The target is a Glc-family PTS system IIA component from Lactobacillales: MGLFDFLKGKDKNSSQETKEGKVYSPVNGKLVAIDEVADPVFSQKMMGDGFAVIPTDGDIYSPVDGKVMSVFPTKHAVGIAMDNGVEVLVHMGLDTVELEGKPFTTTVTEGQEVTKDTKISTVDLEALAAAEKDNAMVVVFTNMDKVGSFDMIDSGSTVTAAGDIGSVTAK

The starting design is a 67-residue minibinder: NRLAEEVKRAKEMMEQLKELLESLPKDMPIDEIFEELRKLAKEKGAPQFSPLVPYLAFRLAVKRKRQ

The two are predicted to dock like this:
Amino acid sequence: MGLFDFLKGKDKNSSQETKEGKVYSPVNGKLVAIDEVADPVFSQKMMGDGFAVIPTDGDIYSPVDGKVMSVFPTKHAVGIAMDNGVEVLVHMGLDTVELEGKPFTTTVTEGQEVTKDTKISTVDLEALAAAEKDNAMVVVFTNMDKVGSFDMIDSGSTVTAAGDIGSVTAK
Amino acid sequence: NRLAEEVKRAKEMMEQLKELLESLPKDMPIDEIFEELRKLAKEKGAPQFSPLVPYLAFRLAVKRKRQ
Repeated sequence: MGLFDFLKGKDKNSSQETKEGKVYSPVNGKLVAIDEVADPVFSQKMMGDGFAVIPTDGDIYSPVDGKVMSVFPTKHAVGIAMDNGVEVLVHMGLDTVELEGKPFTTTVTEGQEVTKDTKISTVDLEALAAAEKDNAMVVVFTNMDKVGSFDMIDSGSTVTAAGDIGSVTAK
Repeated sequence: NRLAEEVKRAKEMMEQLKELLESLPKDMPIDEIFEELRKLAKEKGAPQFSPLVPYLAFRLAVKRKRQ
């Protein structure tokens, strides 16, 4: 079964056998580890491993190459599926669902192919501040049962949109 | 302690949201499911656990596309 089937895998392409997917910063700012996010649902990894960026501006990009699977009426989150099968949720700000989409302009649609250079949202950071919301831009891998590893650069780093964060490898 | 109690309440909310999700019509549009989950979290006095709502809706959306 195992090794013998692997050697017979002429129909497998190199992209199907590549389990590693690159992860990029969605925004300019300061990288923080997921356990530093000020919301226990995120920081205790209840929805998966990940990271956040404390933004310096509101131009938000896809943290991965993949396909948009979900946008929401409240516009505060975007769900993206990577080719390696890892599922990624971008959650913009903390406790922002209750803002009813007002700070957010979604710039992608369901089904759209995206890369690290694809803008997914414009966020009005002044509106978040006026509403007293934490503006952390959170990225979580929502199907950890399919994730073998997540490796990232040191937290506390200054990062740029589309800049290298690390990689997530599928099982 | 306080963190442990918050995590416990979040886990209870996750289970309640999953139960609601299982009870909803299988062909209900994702946006409507999102709003039903959001309503339950608010009714239970736990809006602080609202990140669970897009999480569950997203996982369902991916599952539907793979069928």

The site includes a largely nonpolar patch of target strands around Met69, Gly79, Ile80 and Leu89, along with the acidic Glu87. Binder helix 3 lies across it. Helix 2 meets the target loop from Phe72 to His76, and helix 1 rests near the target's Pro40 and Met46. All structures and binding outcomes here come from computation, not from lab measurements.

## Variant 1: Glu35Asp

Q: In your view, is Glu35Asp a gain or a loss for binding?

A: Seemingly neither; the prediction is a wash. Both acids only graze the target's Pro73 from helix 2, so shortening the side chain has little to disturb. The starting design remains the running best.

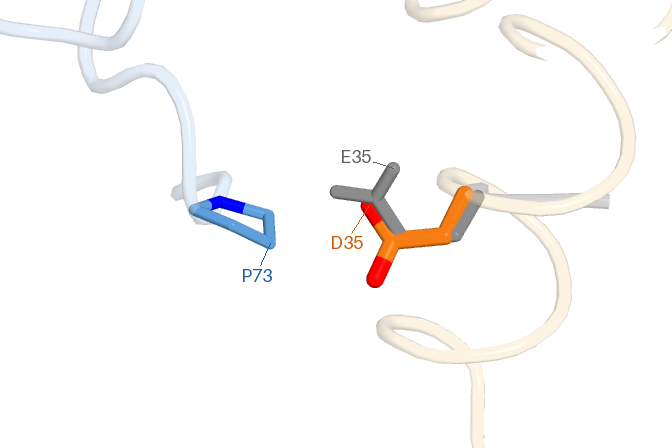
Glu35Asp beside target Pro73, with the old side chain gray, the new one orange and target residues blue. Only one of the repeated predictions is pictured each time, with dashes for its possible hydrogen bonds; only those that persist from model to model count as bonds in the text.

## Variant 2: Met14Arg

Q: True or false: Met14Arg would cost the binder some binding.

A: False; predicted binding is retained. Methionine in helix 1 merely brushes the target's Met46, whereas arginine hydrogen-bonds to its backbone. The bond brings no clear benefit, and the replacement is not kept.

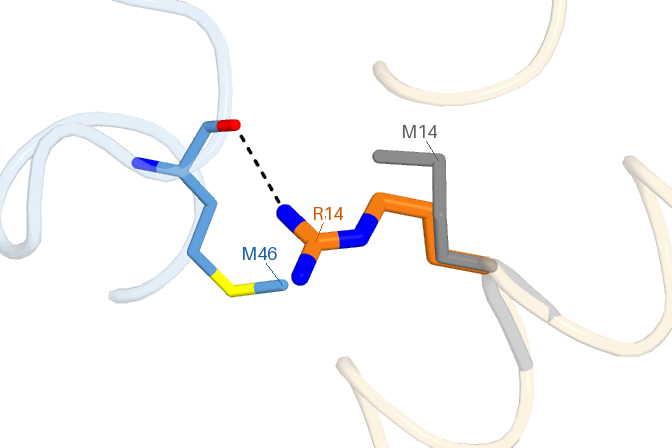
Met14Arg beside target Met46.

## Variant 3: Phe34Asp

Q: Is the Phe34Asp variant predicted to be the better binder?

A: No, predicted worse. The helix 2 ring nestles against the target's Phe72, Pro73, Thr74 and His76. Aspartate, small and charged, reaches only Phe72, probably leaving the loop poorly covered. Binder Arg38 also loses its salt bridge to target Glu100.

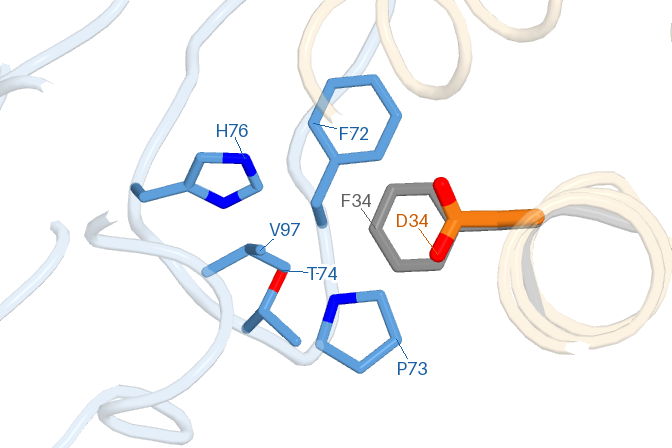
Phe34Asp with target Phe72, Pro73, Thr74 and His76.

## Variant 4: Leu3Tyr

Q: Would Leu3Tyr make the binder better?

A: Probably not; predicted binding looks unchanged. Either side chain rests on the target's Pro40 from helix 1, and the larger ring finds no new partner.

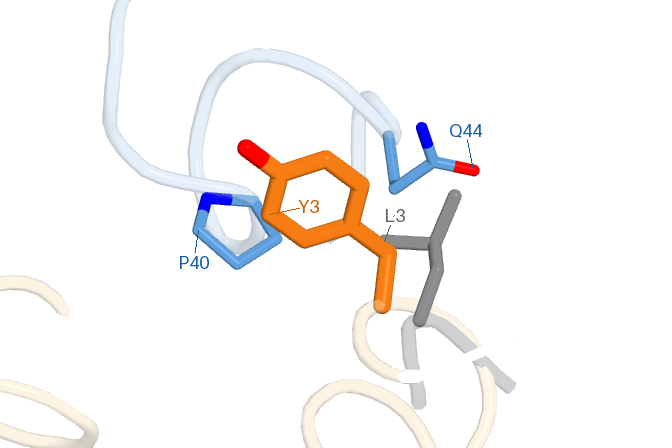
Leu3Tyr with target Pro40 and Gln44.

## Variant 5: Phe58Met

Q: Will the target be bound less tightly after Phe58Met?

A: Yes, far less tightly, as modelled. Phenylalanine reaches from helix 3 to the target's Met69, Gly79, Ile80, Glu87, Val88, Leu89 and Thr142. With methionine, the binder cannot be placed reliably, suggesting that a flexible nonpolar chain is no substitute for the flat ring.

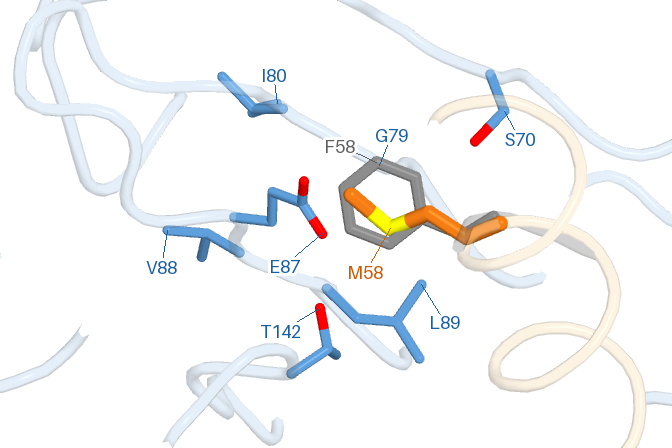
Phe58Met with target Gly79, Ile80, Glu87 and Leu89.

## Variant 6: Val62His

Q: I'm deciding whether to order Val62His. Does it bind better or worse than the running best?

A: Worse; predicted binding drops sharply. Valine in helix 3 touches the target's Met69 and Glu87. Histidine hydrogen-bonds to Glu87 but leaves Met69, and binder Arg66 loses its salt bridge to Glu87. The new bond apparently cannot repay those losses.

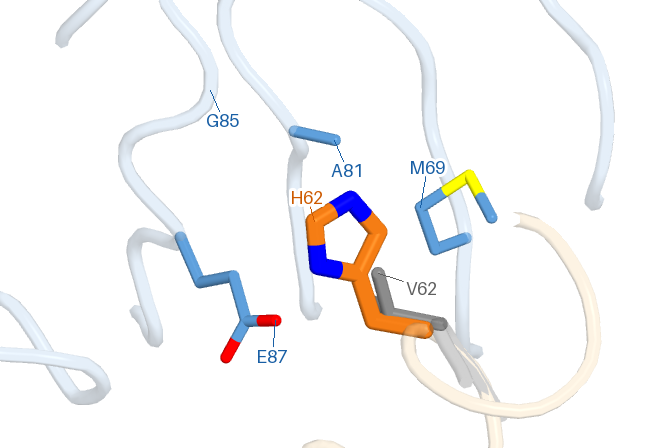
Val62His with target Met69 and Glu87.

## Variant 7: Phe34Leu

Q: Would you call Phe34Leu a gain or a loss?

A: Seemingly a large loss in predicted binding. Leucine keeps the target's Phe72 and Pro73 but misses Thr74 and His76. Binder Leu3 and Glu6 also come off target Pro40, and binder Asp31 off target Pro73. Being nonpolar appears insufficient here.

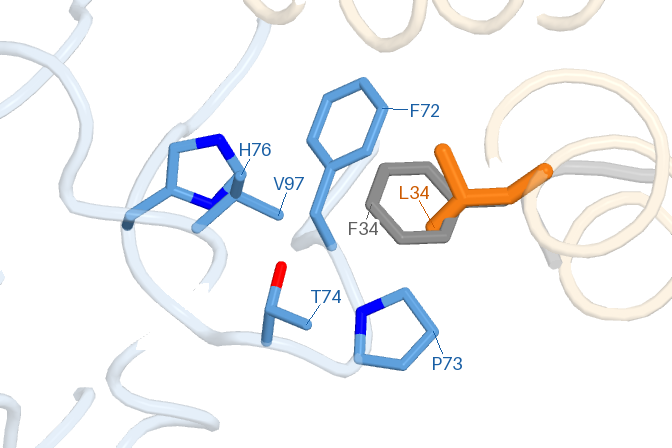
Phe34Leu with target Phe72, Pro73, Thr74 and His76.

## Variant 8: Glu6Asp

Q: True or false: Glu6Asp would weaken binding.

A: False; computed binding holds. The shorter acid in helix 1 scarcely reaches the target's Pro40, and binder Leu3 loses its contact there too. These light contacts seem dispensable.

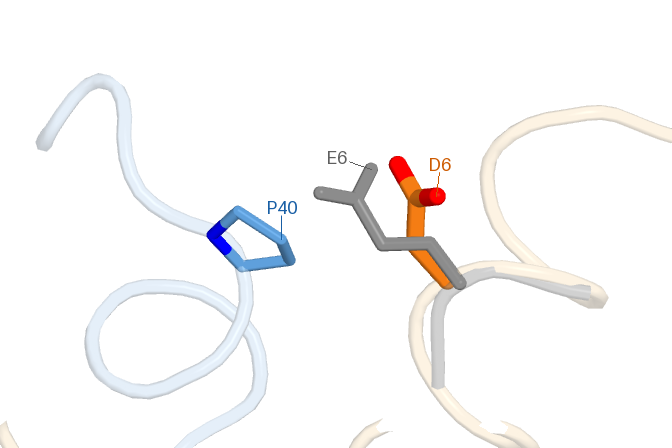
Glu6Asp beside target Pro40.

## Variant 9: Glu6Tyr

Q: Is the Glu6Tyr variant predicted to be the better binder?

A: Yes, predicted better, and it becomes the running best. Both residues lie against the target's Pro40, so no new partner explains the gain. Aromatic rings often stack well on proline, which may make tyrosine the better match.

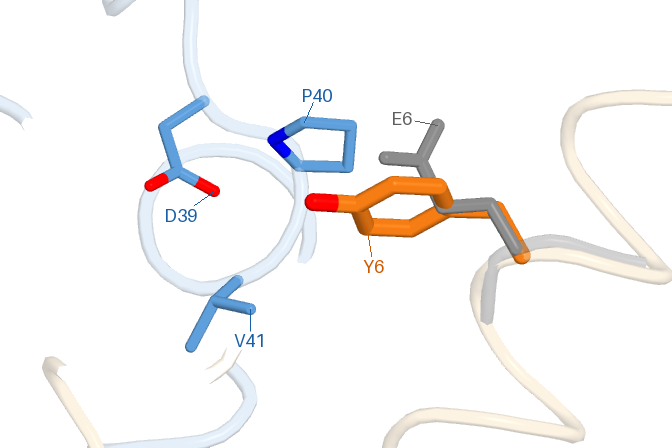
Glu6Tyr with target Asp39, Pro40 and Val41.

## Variant 10: Arg59Phe

Q: With Tyr6 now in the binder, would Arg59Phe make it better?

A: Probably not; the prediction is far worse. In the running best, this helix 3 arginine forms salt bridges with the target's Glu87 and Asp145, hydrogen-bonds to the Thr142 backbone, and touches Thr142 and Asn143. Phenylalanine yields no trustworthy complex, perhaps because its ring suits these polar surroundings poorly.

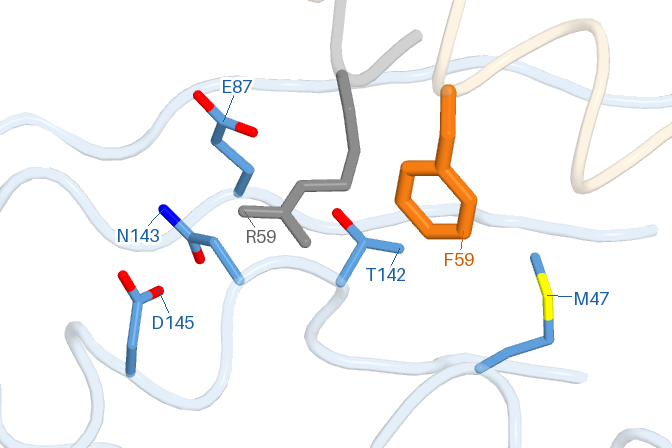
Arg59Phe with target Glu87, Thr142, Asn143 and Asp145.

## Variant 11: Met14Arg

Q: Will the target be bound less tightly if Met14Arg joins binder Tyr6?

A: No, about equally tightly, as modelled. A glancing contact with target Met46 again becomes a backbone hydrogen bond, while binder Arg59 loses its bond to target Thr142 and its contact with Asn143. Methionine stays.

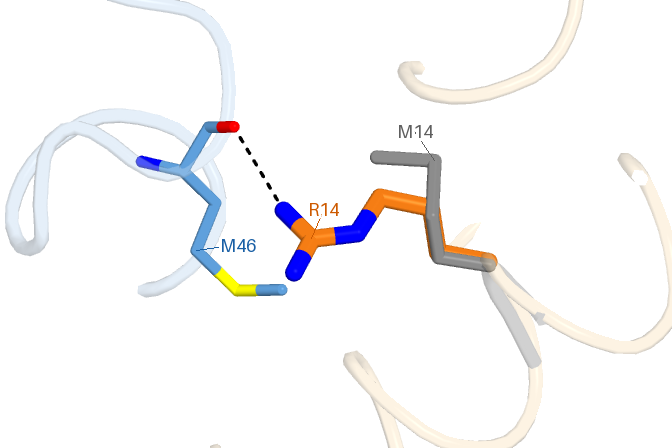
Met14Arg beside target Met46.

## Variant 12: Phe58Trp

Q: Suppose I order Phe58Trp. Should I expect better or worse binding than the running best?

A: Worse; expected binding falls steeply. Tryptophan keeps all of phenylalanine's partners, adds target Ser70 and hydrogen-bonds to target Thr142. Elsewhere, binder Pro54 gains target His76, and binder Arg38 loses target Val97. These contacts don't explain the fall, though the bigger ring may fit with strain.

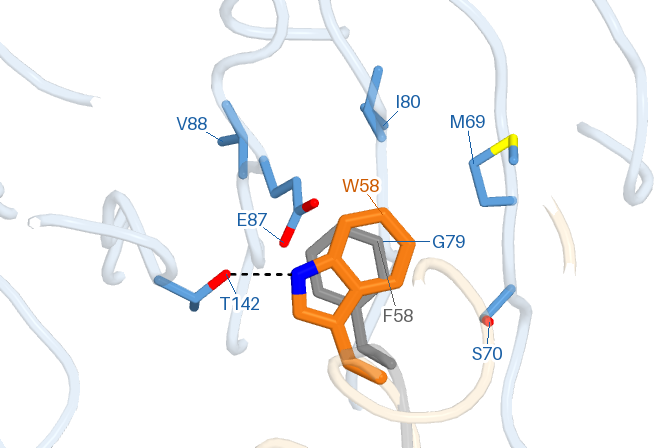
Phe58Trp with target Met69, Ser70, Glu87 and Thr142.

## Variant 13: Arg66Ser

Q: Would you kindly judge Arg66Ser: gain or loss?

A: Seemingly neither; predicted binding is level. Arginine, at the end of helix 3, forms a salt bridge with target Glu87 and a hydrogen bond to the target's Gly85 backbone. Serine makes no lasting contact, so those links seem to add little. The running best keeps arginine.

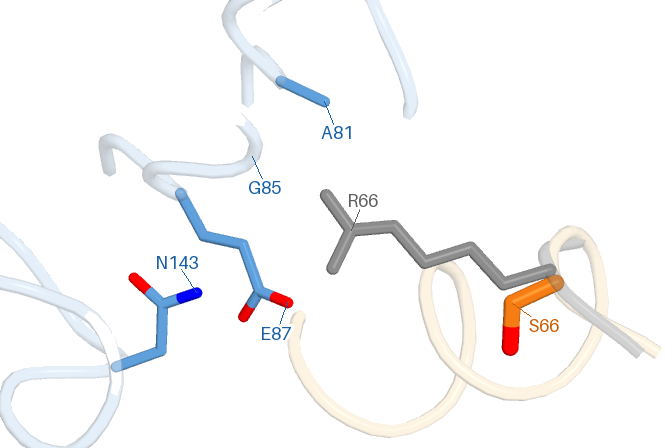
Arg66Ser with target Gly85 and Glu87.

## Variant 14: Phe58Val

Q: True or false: Phe58Val would cost some binding.

A: True, and the predicted loss is large. The ring's broad contact with the target strands gives way to an uncertain binding arrangement. Short, branched valine probably cannot fill the same space.

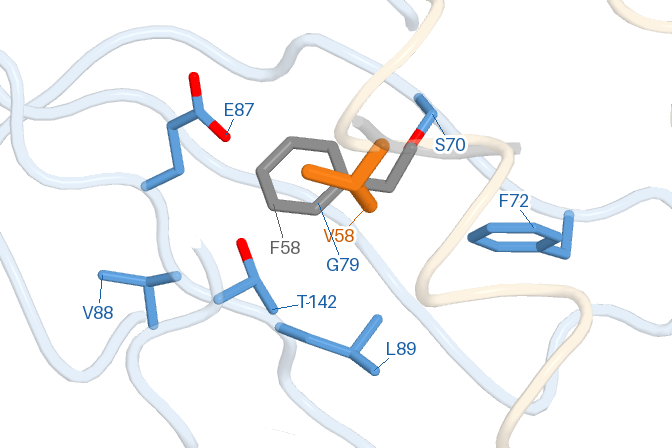
Phe58Val with target Gly79, Glu87, Val88 and Leu89.

## Variant 15: Phe34Gln

Q: Is Phe34Gln predicted to give the better binder?

A: No, predicted far worse. Glutamine retains the target's Phe72 but gives up Pro73, Thr74 and His76. Like aspartate and leucine, it covers less of the loop, a plausible reason for all these losses.

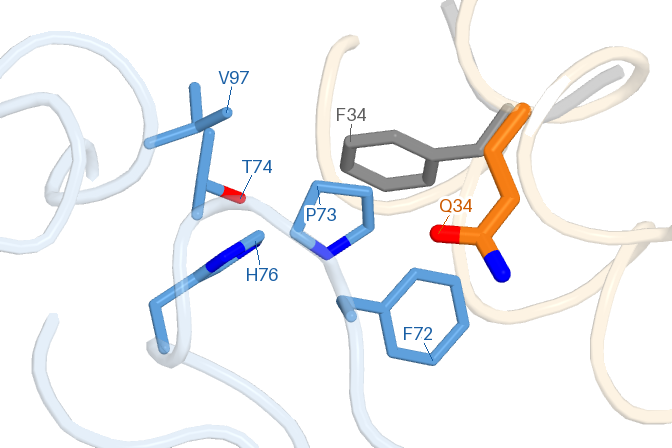
Phe34Gln with target Phe72, Pro73, Thr74 and His76.

## Variant 16: Ala57Arg

Q: Would Ala57Arg improve the binder?

A: Probably not; modelled binding looks much worse. Arginine keeps alanine's contact from helix 3 to target Phe72 and adds a hydrogen bond to target Ser70. However, binder Phe34, Leu52 and Lys65 lose the target's His76, Met47 and Glu110, respectively. The added bulk may unsettle the wider interface.

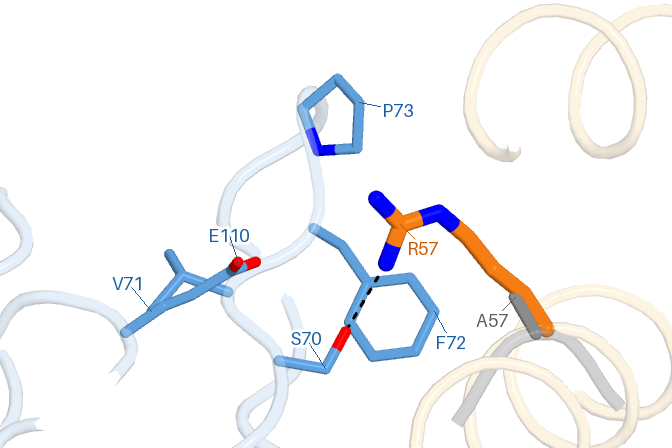
Ala57Arg with target Ser70, Phe72 and Glu110.

## Variant 17: Phe58Pro

Q: Will the target be held less tightly after Phe58Pro?

A: Yes, far less tightly, by prediction. No dependable complex emerges. Proline removes the aromatic ring from the target strands and, lacking a backbone NH, may also distort helix 3.

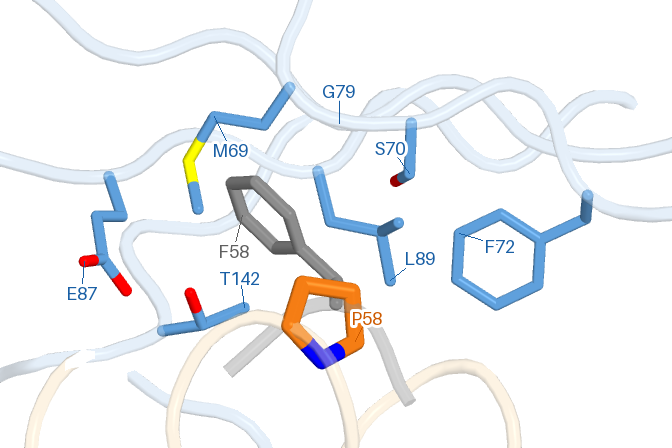
Phe58Pro with target Met69, Gly79, Glu87 and Leu89.

## Variant 18: Arg38Trp

Q: I'm considering ordering Arg38Trp. Does it bind better or worse than the running best?

A: Better; predicted binding improves, and the replacement is kept. Tryptophan in helix 2 gives up arginine's salt bridge to target Glu100 but stays against target Val97, which its broad ring may cover better. Binder Glu35 settles onto target Pro73, while binder Arg59 leaves target Thr142 and Asn143, so the cause of the gain is uncertain.

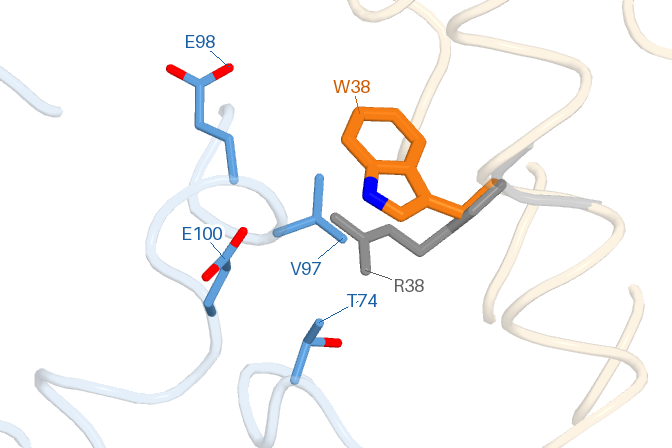
Arg38Trp with target Thr74, Val97, Glu98 and Glu100.

## What the target wants

The overall best is Glu6Tyr+Arg38Trp, predicted to bind far better than the start, with a confidently modelled interface: NRLAEYVKRAKEMMEQLKELLESLPKDMPIDEIFEELWKLAKEKGAPQFSPLVPYLAFRLAVKRKRQ

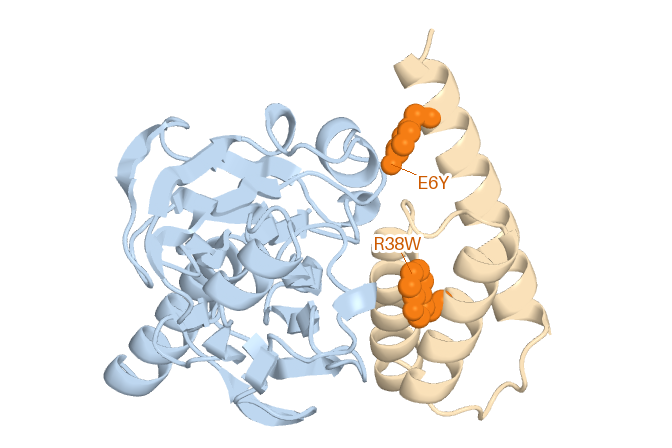
The final complex, with the target pale blue, the binder pale orange and the Glu6Tyr+Arg38Trp side chains as orange spheres.

The predictions favor an interface carried by two binder phenylalanines: Phe58 on the target strands and Phe34 on the target loop from Phe72 to His76. Every replacement tried at either position fares worse, even nonpolar ones, so shape seems to matter. Around this core, they favor tyrosine at binder position 6 against target Pro40 and tryptophan at 38 against target Val97.

In binder helix 3, they favor compact Ala57 and Val62 over arginine and histidine, respectively, and Arg59 over phenylalanine. Arg59 has no steady target contact in the final design, so its salt bridges alone may not explain that preference. Binder positions 3, 14, 35 and 66 tolerate the replacements tried.

The predictions argue against resizing the core rings or giving up existing packing for a hydrogen bond: new bonds from binder positions 14, 57, 58 and 62 bring no computed gain.